Q: The target is bacterial 2-amino-4-hydroxy-6-hydroxymethyldihydropteridine pyrophosphokinase, with this sequence: MPRAAIALGSNLDDRKKNLDEAARLLQTVGEVTNISSWIETDPVGYTDQPKFLNGVAILETELKPWDLMQALLNIEHLMGRDRSGGIPKGPRLIDMDILLYDGEIVQKHDLTIPHPELANRAFVLEPLAQVAGDWVEPKSGSTVRQLLEKLTANIEAAS

The starting design is an 84-residue minibinder: SAREKRAESYSRDAAIMIEAIDEIEENFKDKDIRRSAKFGLFLHKNGVSADEIVSFLKEEFKDKDFDAEKLREILEEMSRELHR

The two are predicted to dock like this:
Amino acid sequence: MPRAAIALGSNLDDRKKNLDEAARLLQTVGEVTNISSWIETDPVGYTDQPKFLNGVAILETELKPWDLMQALLNIEHLMGRDRSGGIPKGPRLIDMDILLYDGEIVQKHDLTIPHPELANRAFVLEPLAQVAGDWVEPKSGSTVRQLLEKLTANIEAAS
Amino acid sequence: SAREKRAESYSRDAAIMIEAIDEIEENFKDKDIRRSAKFGLFLHKNGVSADEIVSFLKEEFKDKDFDAEKLREILEEMSRELHR
Repeated sequence: MPRAAIALGSNLDDRKKNLDEAARLLQTVGEVTNISSWIETDPVGYTDQPKFLNGVAILETELKPWDLMQALLNIEHLMGRDRSGGIPKGPRLIDMDILLYDGEIVQKHDLTIPHPELANRAFVLEPLAQVAGDWVEPKSGSTVRQLLEKLTANIEAAS
Repeated sequence: SAREKRAESYSRDAAIMIEAIDEIEENFKDKDIRRSAKFGLFLHKNGVSADEIVSFLKEEFKDKDFDAEKLREILEEMSRELHR
């Protein structure tokens, strides 16, 4: 059964409750075999928004990558169901992304695996290493732990 | 207000699905049956009928003690609550 690493993030309302609910709902699309701790992080890019809680879930699933992406979007919609019409609070109480899917490399319209920012985001690599540090990232051939070590070294050298 | 009602609706749908997950865990002890029944929630939410889901799982678990009618009940209640 394929294994996927799913990044989860929330920066609205009760962030921990949102992440916990998302993890429960992931059980409808596979078996959640491990979940990292939730860590608080600063937003990336658009800084005029609340801080995130971030983490990673490991999911064993029979869904292929595209179907898994659609399932994650469905869960996001369910949690923050958008009735449309430009509601200011928006339905984005939760963000979920596929980080890795076994050793697969996927490059399709609107789906890239490994996630294109995996190696560049400490708020992804830290929780991922917590639960899957030995997982080999197929494009680089590096383990998650090695990617985190490289990112940490680069940040320290630049400071 | 309409915004408050919409926010309550979002939380309600997630809560309905989580309640169905809890009911599956309470009513099914076999790990493989639990996993497949929880996937049945996803399928039903996306338009697969309860009859189709129950029929598939009856065949998949024909060698086990599988309470198909309990699963049908859970699926149908979830759907009613989501559309109320």

Where do they meet?

A: The binder's first two helices lie against a mostly helical patch of the target. It has nonpolar side chains at L25, V29, L63, A71, L78 and M79, alongside polar ones such as E21, R24, Q27, T28 and N74. All structures and outcomes here reflect how a prediction model sees the interface, and none is a laboratory measurement.

Q: What happens with M17W and D22S in the binder's first helix? M17 rests on target L78, and D22 forms a salt bridge with target R24.

A: The pair is predicted to weaken binding sharply. The variant has no reliable placement on the target. Tryptophan may be too bulky, and serine gives up the charge pairing, but either could be responsible.

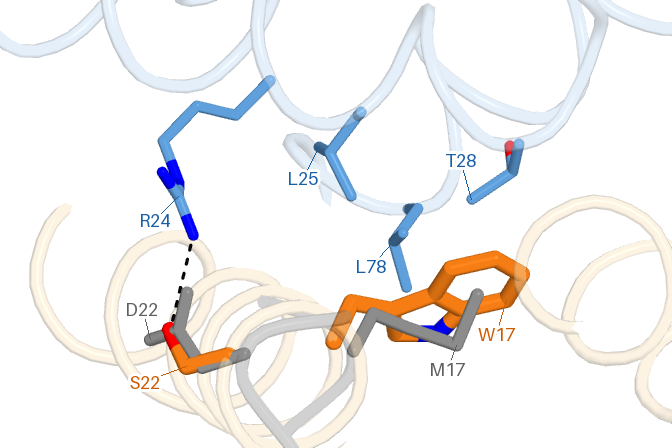
M17W and D22S near target R24, L25, T28 and L78, with old side chains in gray, new ones in orange and target residues in blue. Each close-up shows one of several predicted models, with close polar atoms joined by dashes; the text goes by what most predictions agree on, which may be fewer bonds.

Q: Binder L82, in the fourth helix, has no steady contact with the target. What about L82F?

A: It is predicted to strengthen binding and is carried forward. F82 reaches target L78, and binder M17 gains contact with target T28. The larger ring probably covers nonpolar surface that leucine cannot reach.

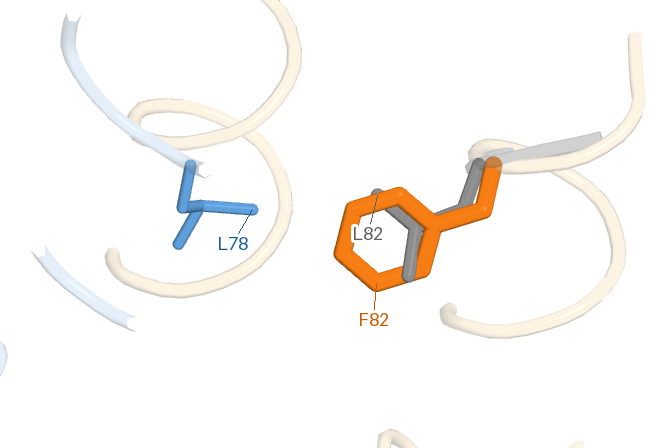
L82F beside target L78.

Q: And R3W with F82Y? Binder R3, in the first helix, makes no lasting contact, while F82 sits against target L78.

A: This variant is predicted to bind far worse than the best design so far. W3 meets target Y46, Q49, I87 and P91, away from the main site, while Y82 only grazes L78. The tryptophan may pull the binder out of position, or the added hydroxyl may suit L78 poorly.

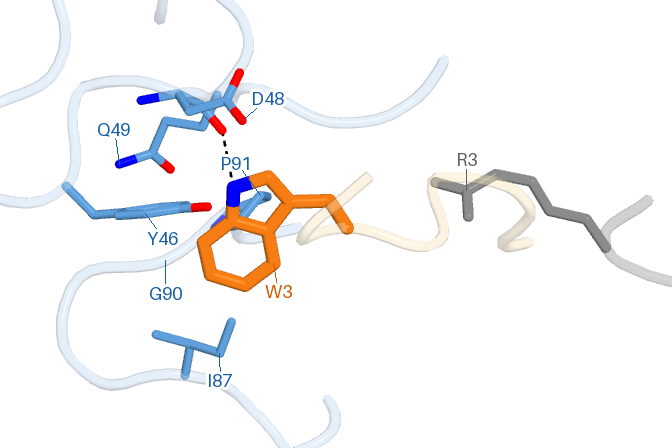
R3W near target Y46, Q49, I87 and P91, with the old binder laid onto the new pose.

Q: In the first helix, binder Y10 lies against target G80 and binder A14 against target M79. How do Y10L and A14W fare?

A: Together they are expected to hurt badly. No convincing bound arrangement emerges. Tryptophan may not fit where alanine sits close to the target, though the loss of the tyrosine could also matter.

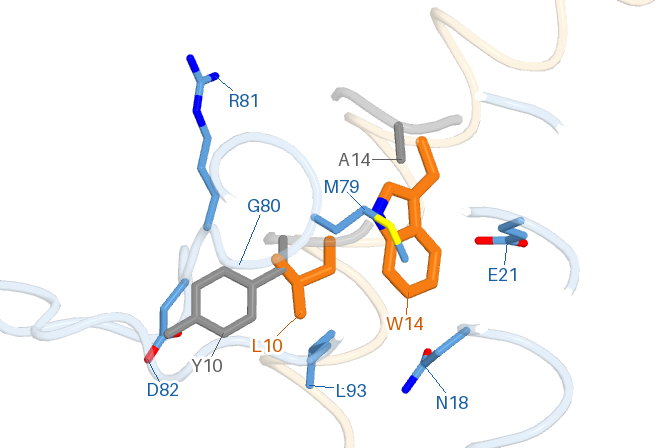
Y10L and A14W near target E21, M79 and G80.

Q: What of A7G and L41K? Binder A7 brushes target D13, and L41, in the second helix, leans on target T28.

A: They are predicted to diminish binding greatly. The binder's position becomes uncertain. Glycine tends to destabilize helices, and lysine brings a charge to a nonpolar contact, so both are plausible causes.

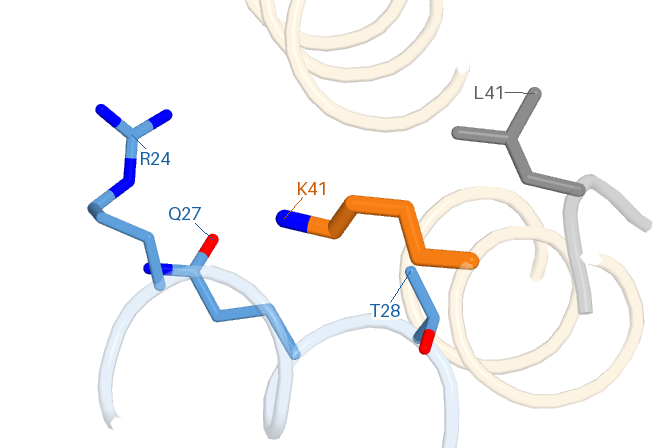
L41K near target R24, Q27 and T28, with the variant laid onto the earlier design's pose.

Q: Suppose binder A14, next to target M79, is changed on its own, with A14L?

A: Binding is predicted to be much weaker. Again there is no dependable placement, and this time a single substitution is responsible. Leucine would suit methionine chemically, so the likely problem is space, which also fits the A14W variant.

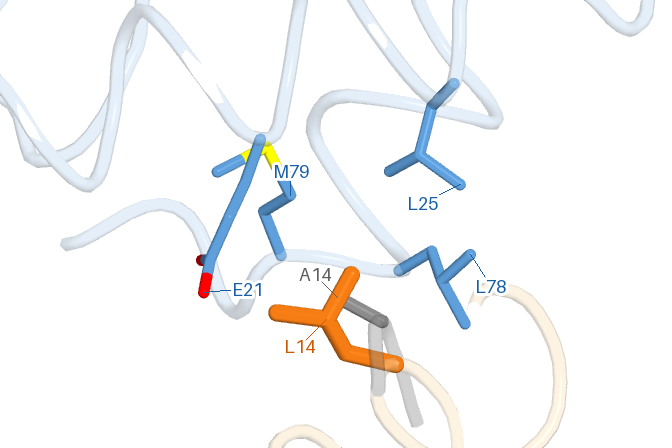
A14L among target E21, L25, L78 and M79.

Q: What do R3Y and M17L do? Binder R3 has no steady partner, while binder M17 touches target L25, T28 and L78.

A: They are expected to hurt considerably. Y3 finds no steady partner either. L17 keeps target L25 and T28 but loses L78, as does binder D13. Methionine's longer, flexible chain may be needed to span this surface, although R3Y cannot be ruled out.

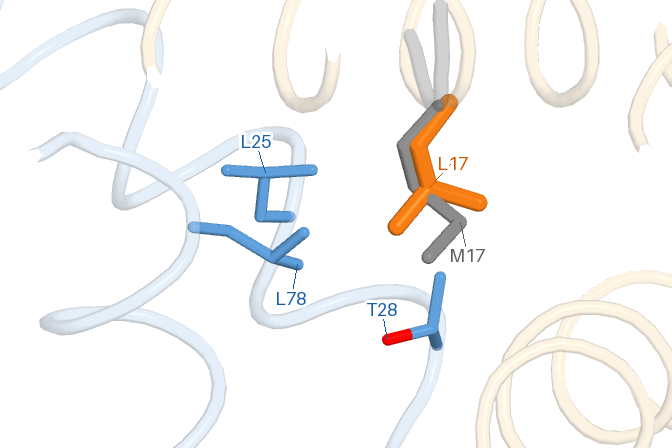
M17L facing target L25, T28 and L78.

Q: Binder I18, in the first helix, nestles against target E21, R24 and L25. What is predicted for I18W?

A: The variant is predicted to bind much worse. W18 hydrogen-bonds to target E21, including its backbone, and touches L25 and M79, but leaves R24. The binder shifts: its Y10 trades target G80 for N18 and M79, its D13 loses target L78, and its M17 loses target L25. The big ring seems to displace the helix, at a cost the new hydrogen bonds do not repay.

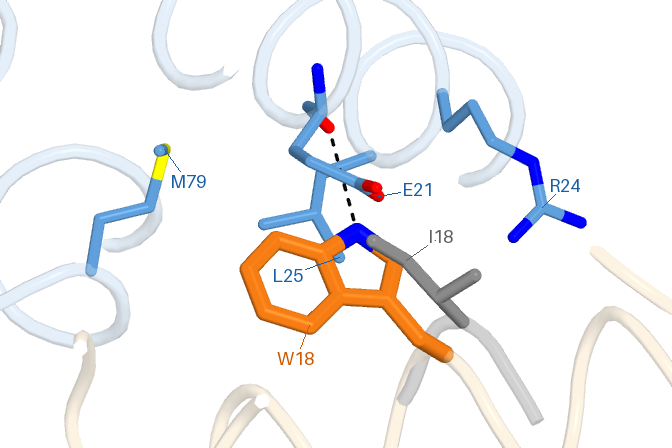
I18W with target E21, R24, L25 and M79.

Q: How about I18L with I21V? Binder I18 has those same partners, and binder I21, one turn along, contacts target R24 and T28.

A: A large weakening of binding is predicted. L18 keeps the isoleucine's partners, but V21 only skims target T28. Binder M17 also loses T28, and binder E25 loses its salt bridge to target R24. The shorter valine may leave a gap, though leucine's different branching could contribute.

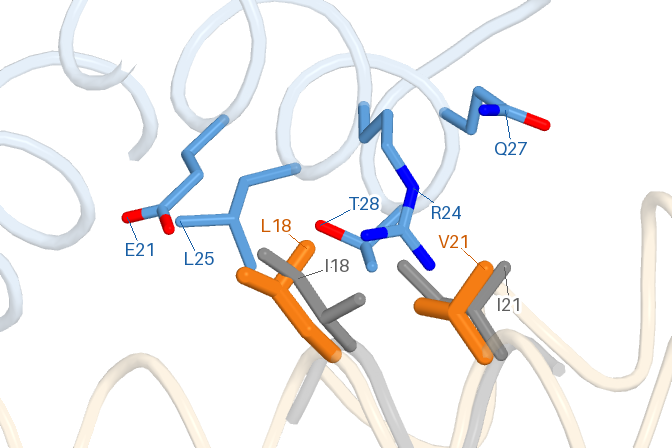
I18L and I21V near target E21, R24, L25 and T28.

Q: What about Y10N and K45Y? Binder Y10 rests on target G80, and K45, in the second helix, lightly touches target L78.

A: These are predicted to boost binding, and both join F82 in the best design so far. N10 still contacts G80, while Y45 settles against L78. An aromatic ring is a plausible partner for that leucine, but the gain cannot be assigned to either substitution alone.

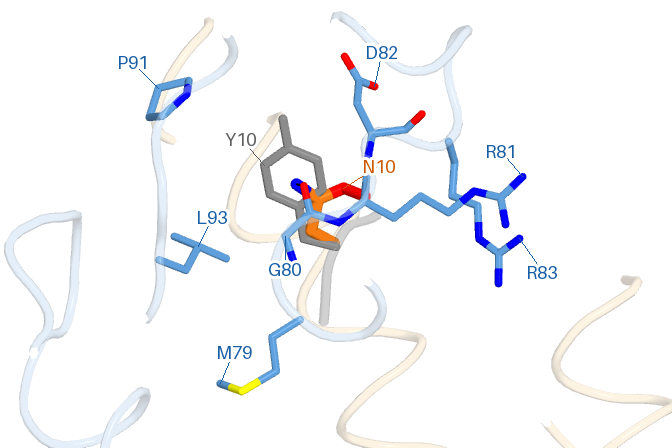
Y10N beside target M79, G80 and D82.

Q: In the first helix, binder S11 grazes target M79 and binder D13 lies against target L78. What follows from S11A and D13N?

A: Predicted binding stays about the same, and neither is kept. A11 has no steady contact, and N13 only brushes L78. These contacts probably contribute little.

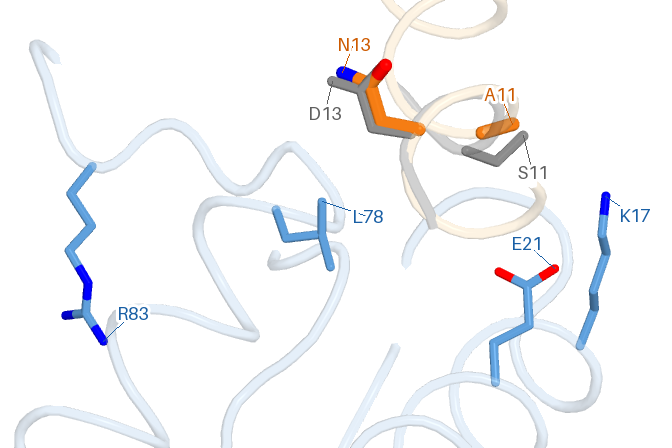
D13N and S11A near target K17, E21, L78 and R83.

Q: And A7Y with D22E? Binder A7 just reaches target D13, and binder D22 pairs with target R24.

A: They are expected to make little difference, so the design stays as it is. Y7 makes no lasting contact, and E22 preserves the salt bridge. Either acidic side chain appears able to serve the arginine.

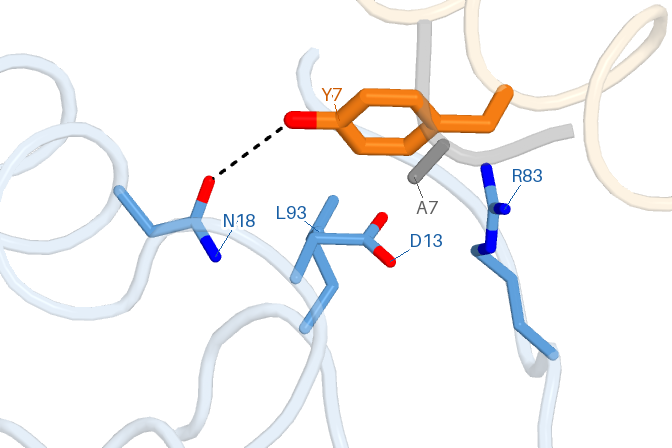
A7Y near target D13, N18, R83 and L93.

Q: What happens with D22N and F42R? Binder D22 has its salt bridge to target R24, and F42, in the second helix, lies over target T28, V29, A71 and N74.

A: The combination is predicted to diminish binding severely. N22 has a hydrogen bond to R24 in place of the salt bridge. R42 hydrogen-bonds to the backbone of T28 and touches T28 and A71, but loses V29 and N74. Both the lost charge pair and the new charge on a largely nonpolar surface could be costly.

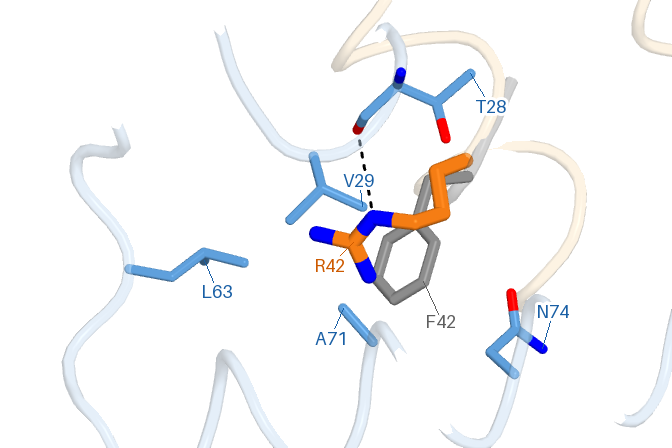
F42R among target T28, V29, A71 and N74.

Q: What about F42Y with N46L? Binder F42 covers that same patch, and binder N46, a turn further along, hydrogen-bonds to target N74.

A: This variant is predicted to bind better, and both substitutions are carried forward. Y42 keeps T28, V29 and A71 and hydrogen-bonds to N74, while L46 rests against N74. Tyrosine seems to take over the polar role as leucine adds packing, though their separate contributions are unknown.

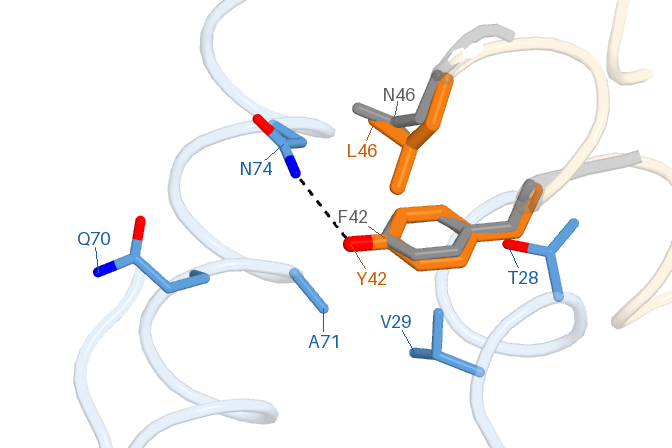
F42Y and N46L with target T28, V29, A71 and N74.

Q: Binder I21 contacts target R24, L25 and T28, and binder F39, in the second helix, contacts target L63. How do I21A and F39V do?

A: They are expected to hurt a great deal. The binder has no well-defined position on the target. Shrinking both side chains probably removes too much nonpolar packing, consistent with the earlier I21V variant.

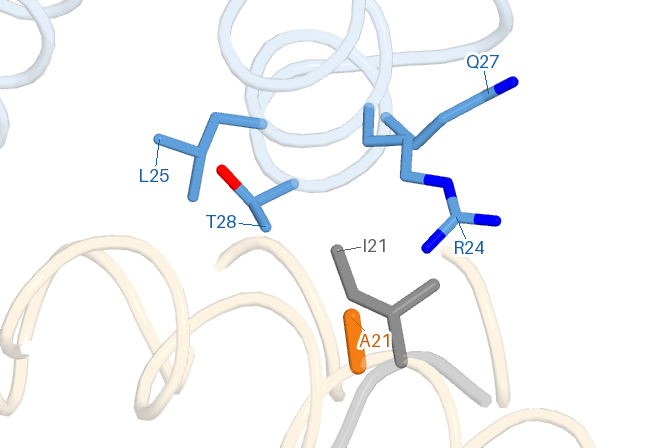
I21A facing target R24, L25, Q27 and T28.

Q: And R3S with R35I? Binder R3 has no steady contact, and R35, in the second helix, now only brushes target M1.

A: Predicted binding is essentially unchanged, and neither is adopted. S3 has no steady contact either, and I35 grazes target E31. Both positions appear peripheral.

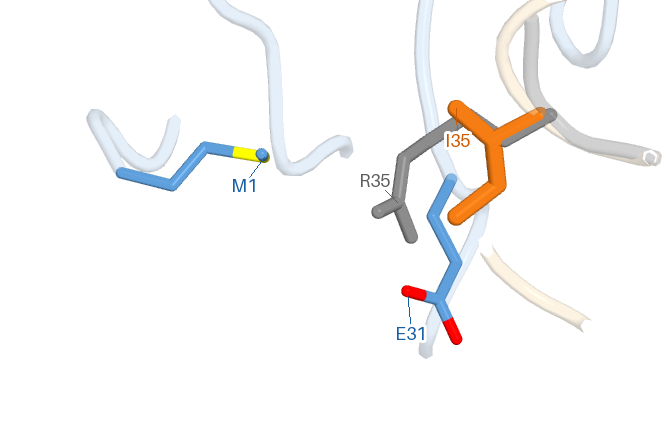
R35I near target M1 and E31.

Q: Which design comes out best overall?

A: The one combining Y10N, F42Y, K45Y, N46L and L82F. It is predicted to bind far better than the start, with a confidently modelled interface. Its sequence is: SAREKRAESNSRDAAIMIEAIDEIEENFKDKDIRRSAKFGLYLHYLGVSADEIVSFLKEEFKDKDFDAEKLREILEEMSREFHR

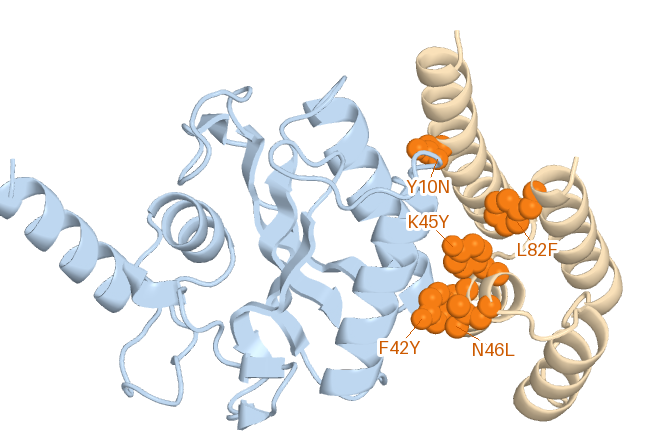
The whole final complex, with the target in pale blue, the binder in pale orange and side chains that differ from the start as orange spheres.

Q: What does this target want from a binder?

A: The predictions favor closely fitted nonpolar side chains on the first helix: binder M17, I18 and I21 around target L25, with a small residue at binder position 14. They also favor acidic residues at binder positions 22 and 25, opposite target R24.

On the second helix, the favored design sets F39 against target L63, L41 against target T28, and K38 within hydrogen-bonding reach of target Q27. Binder Y42 covers target T28, V29 and A71 and offers its hydroxyl to N74, with binder L46 alongside. Aromatic rings at binder positions 45 and 82 meet target L78, while asparagine suffices at position 10, beside target G80.

The clearest things to avoid are extra bulk at binder position 14 and tryptophan at 18, each predicted to hurt on its own. Paired substitutions also argue, less firmly, against shrinking binder positions 21 and 39, removing the charge at 22, adding charge at 41 or 42, or placing a large ring at 3.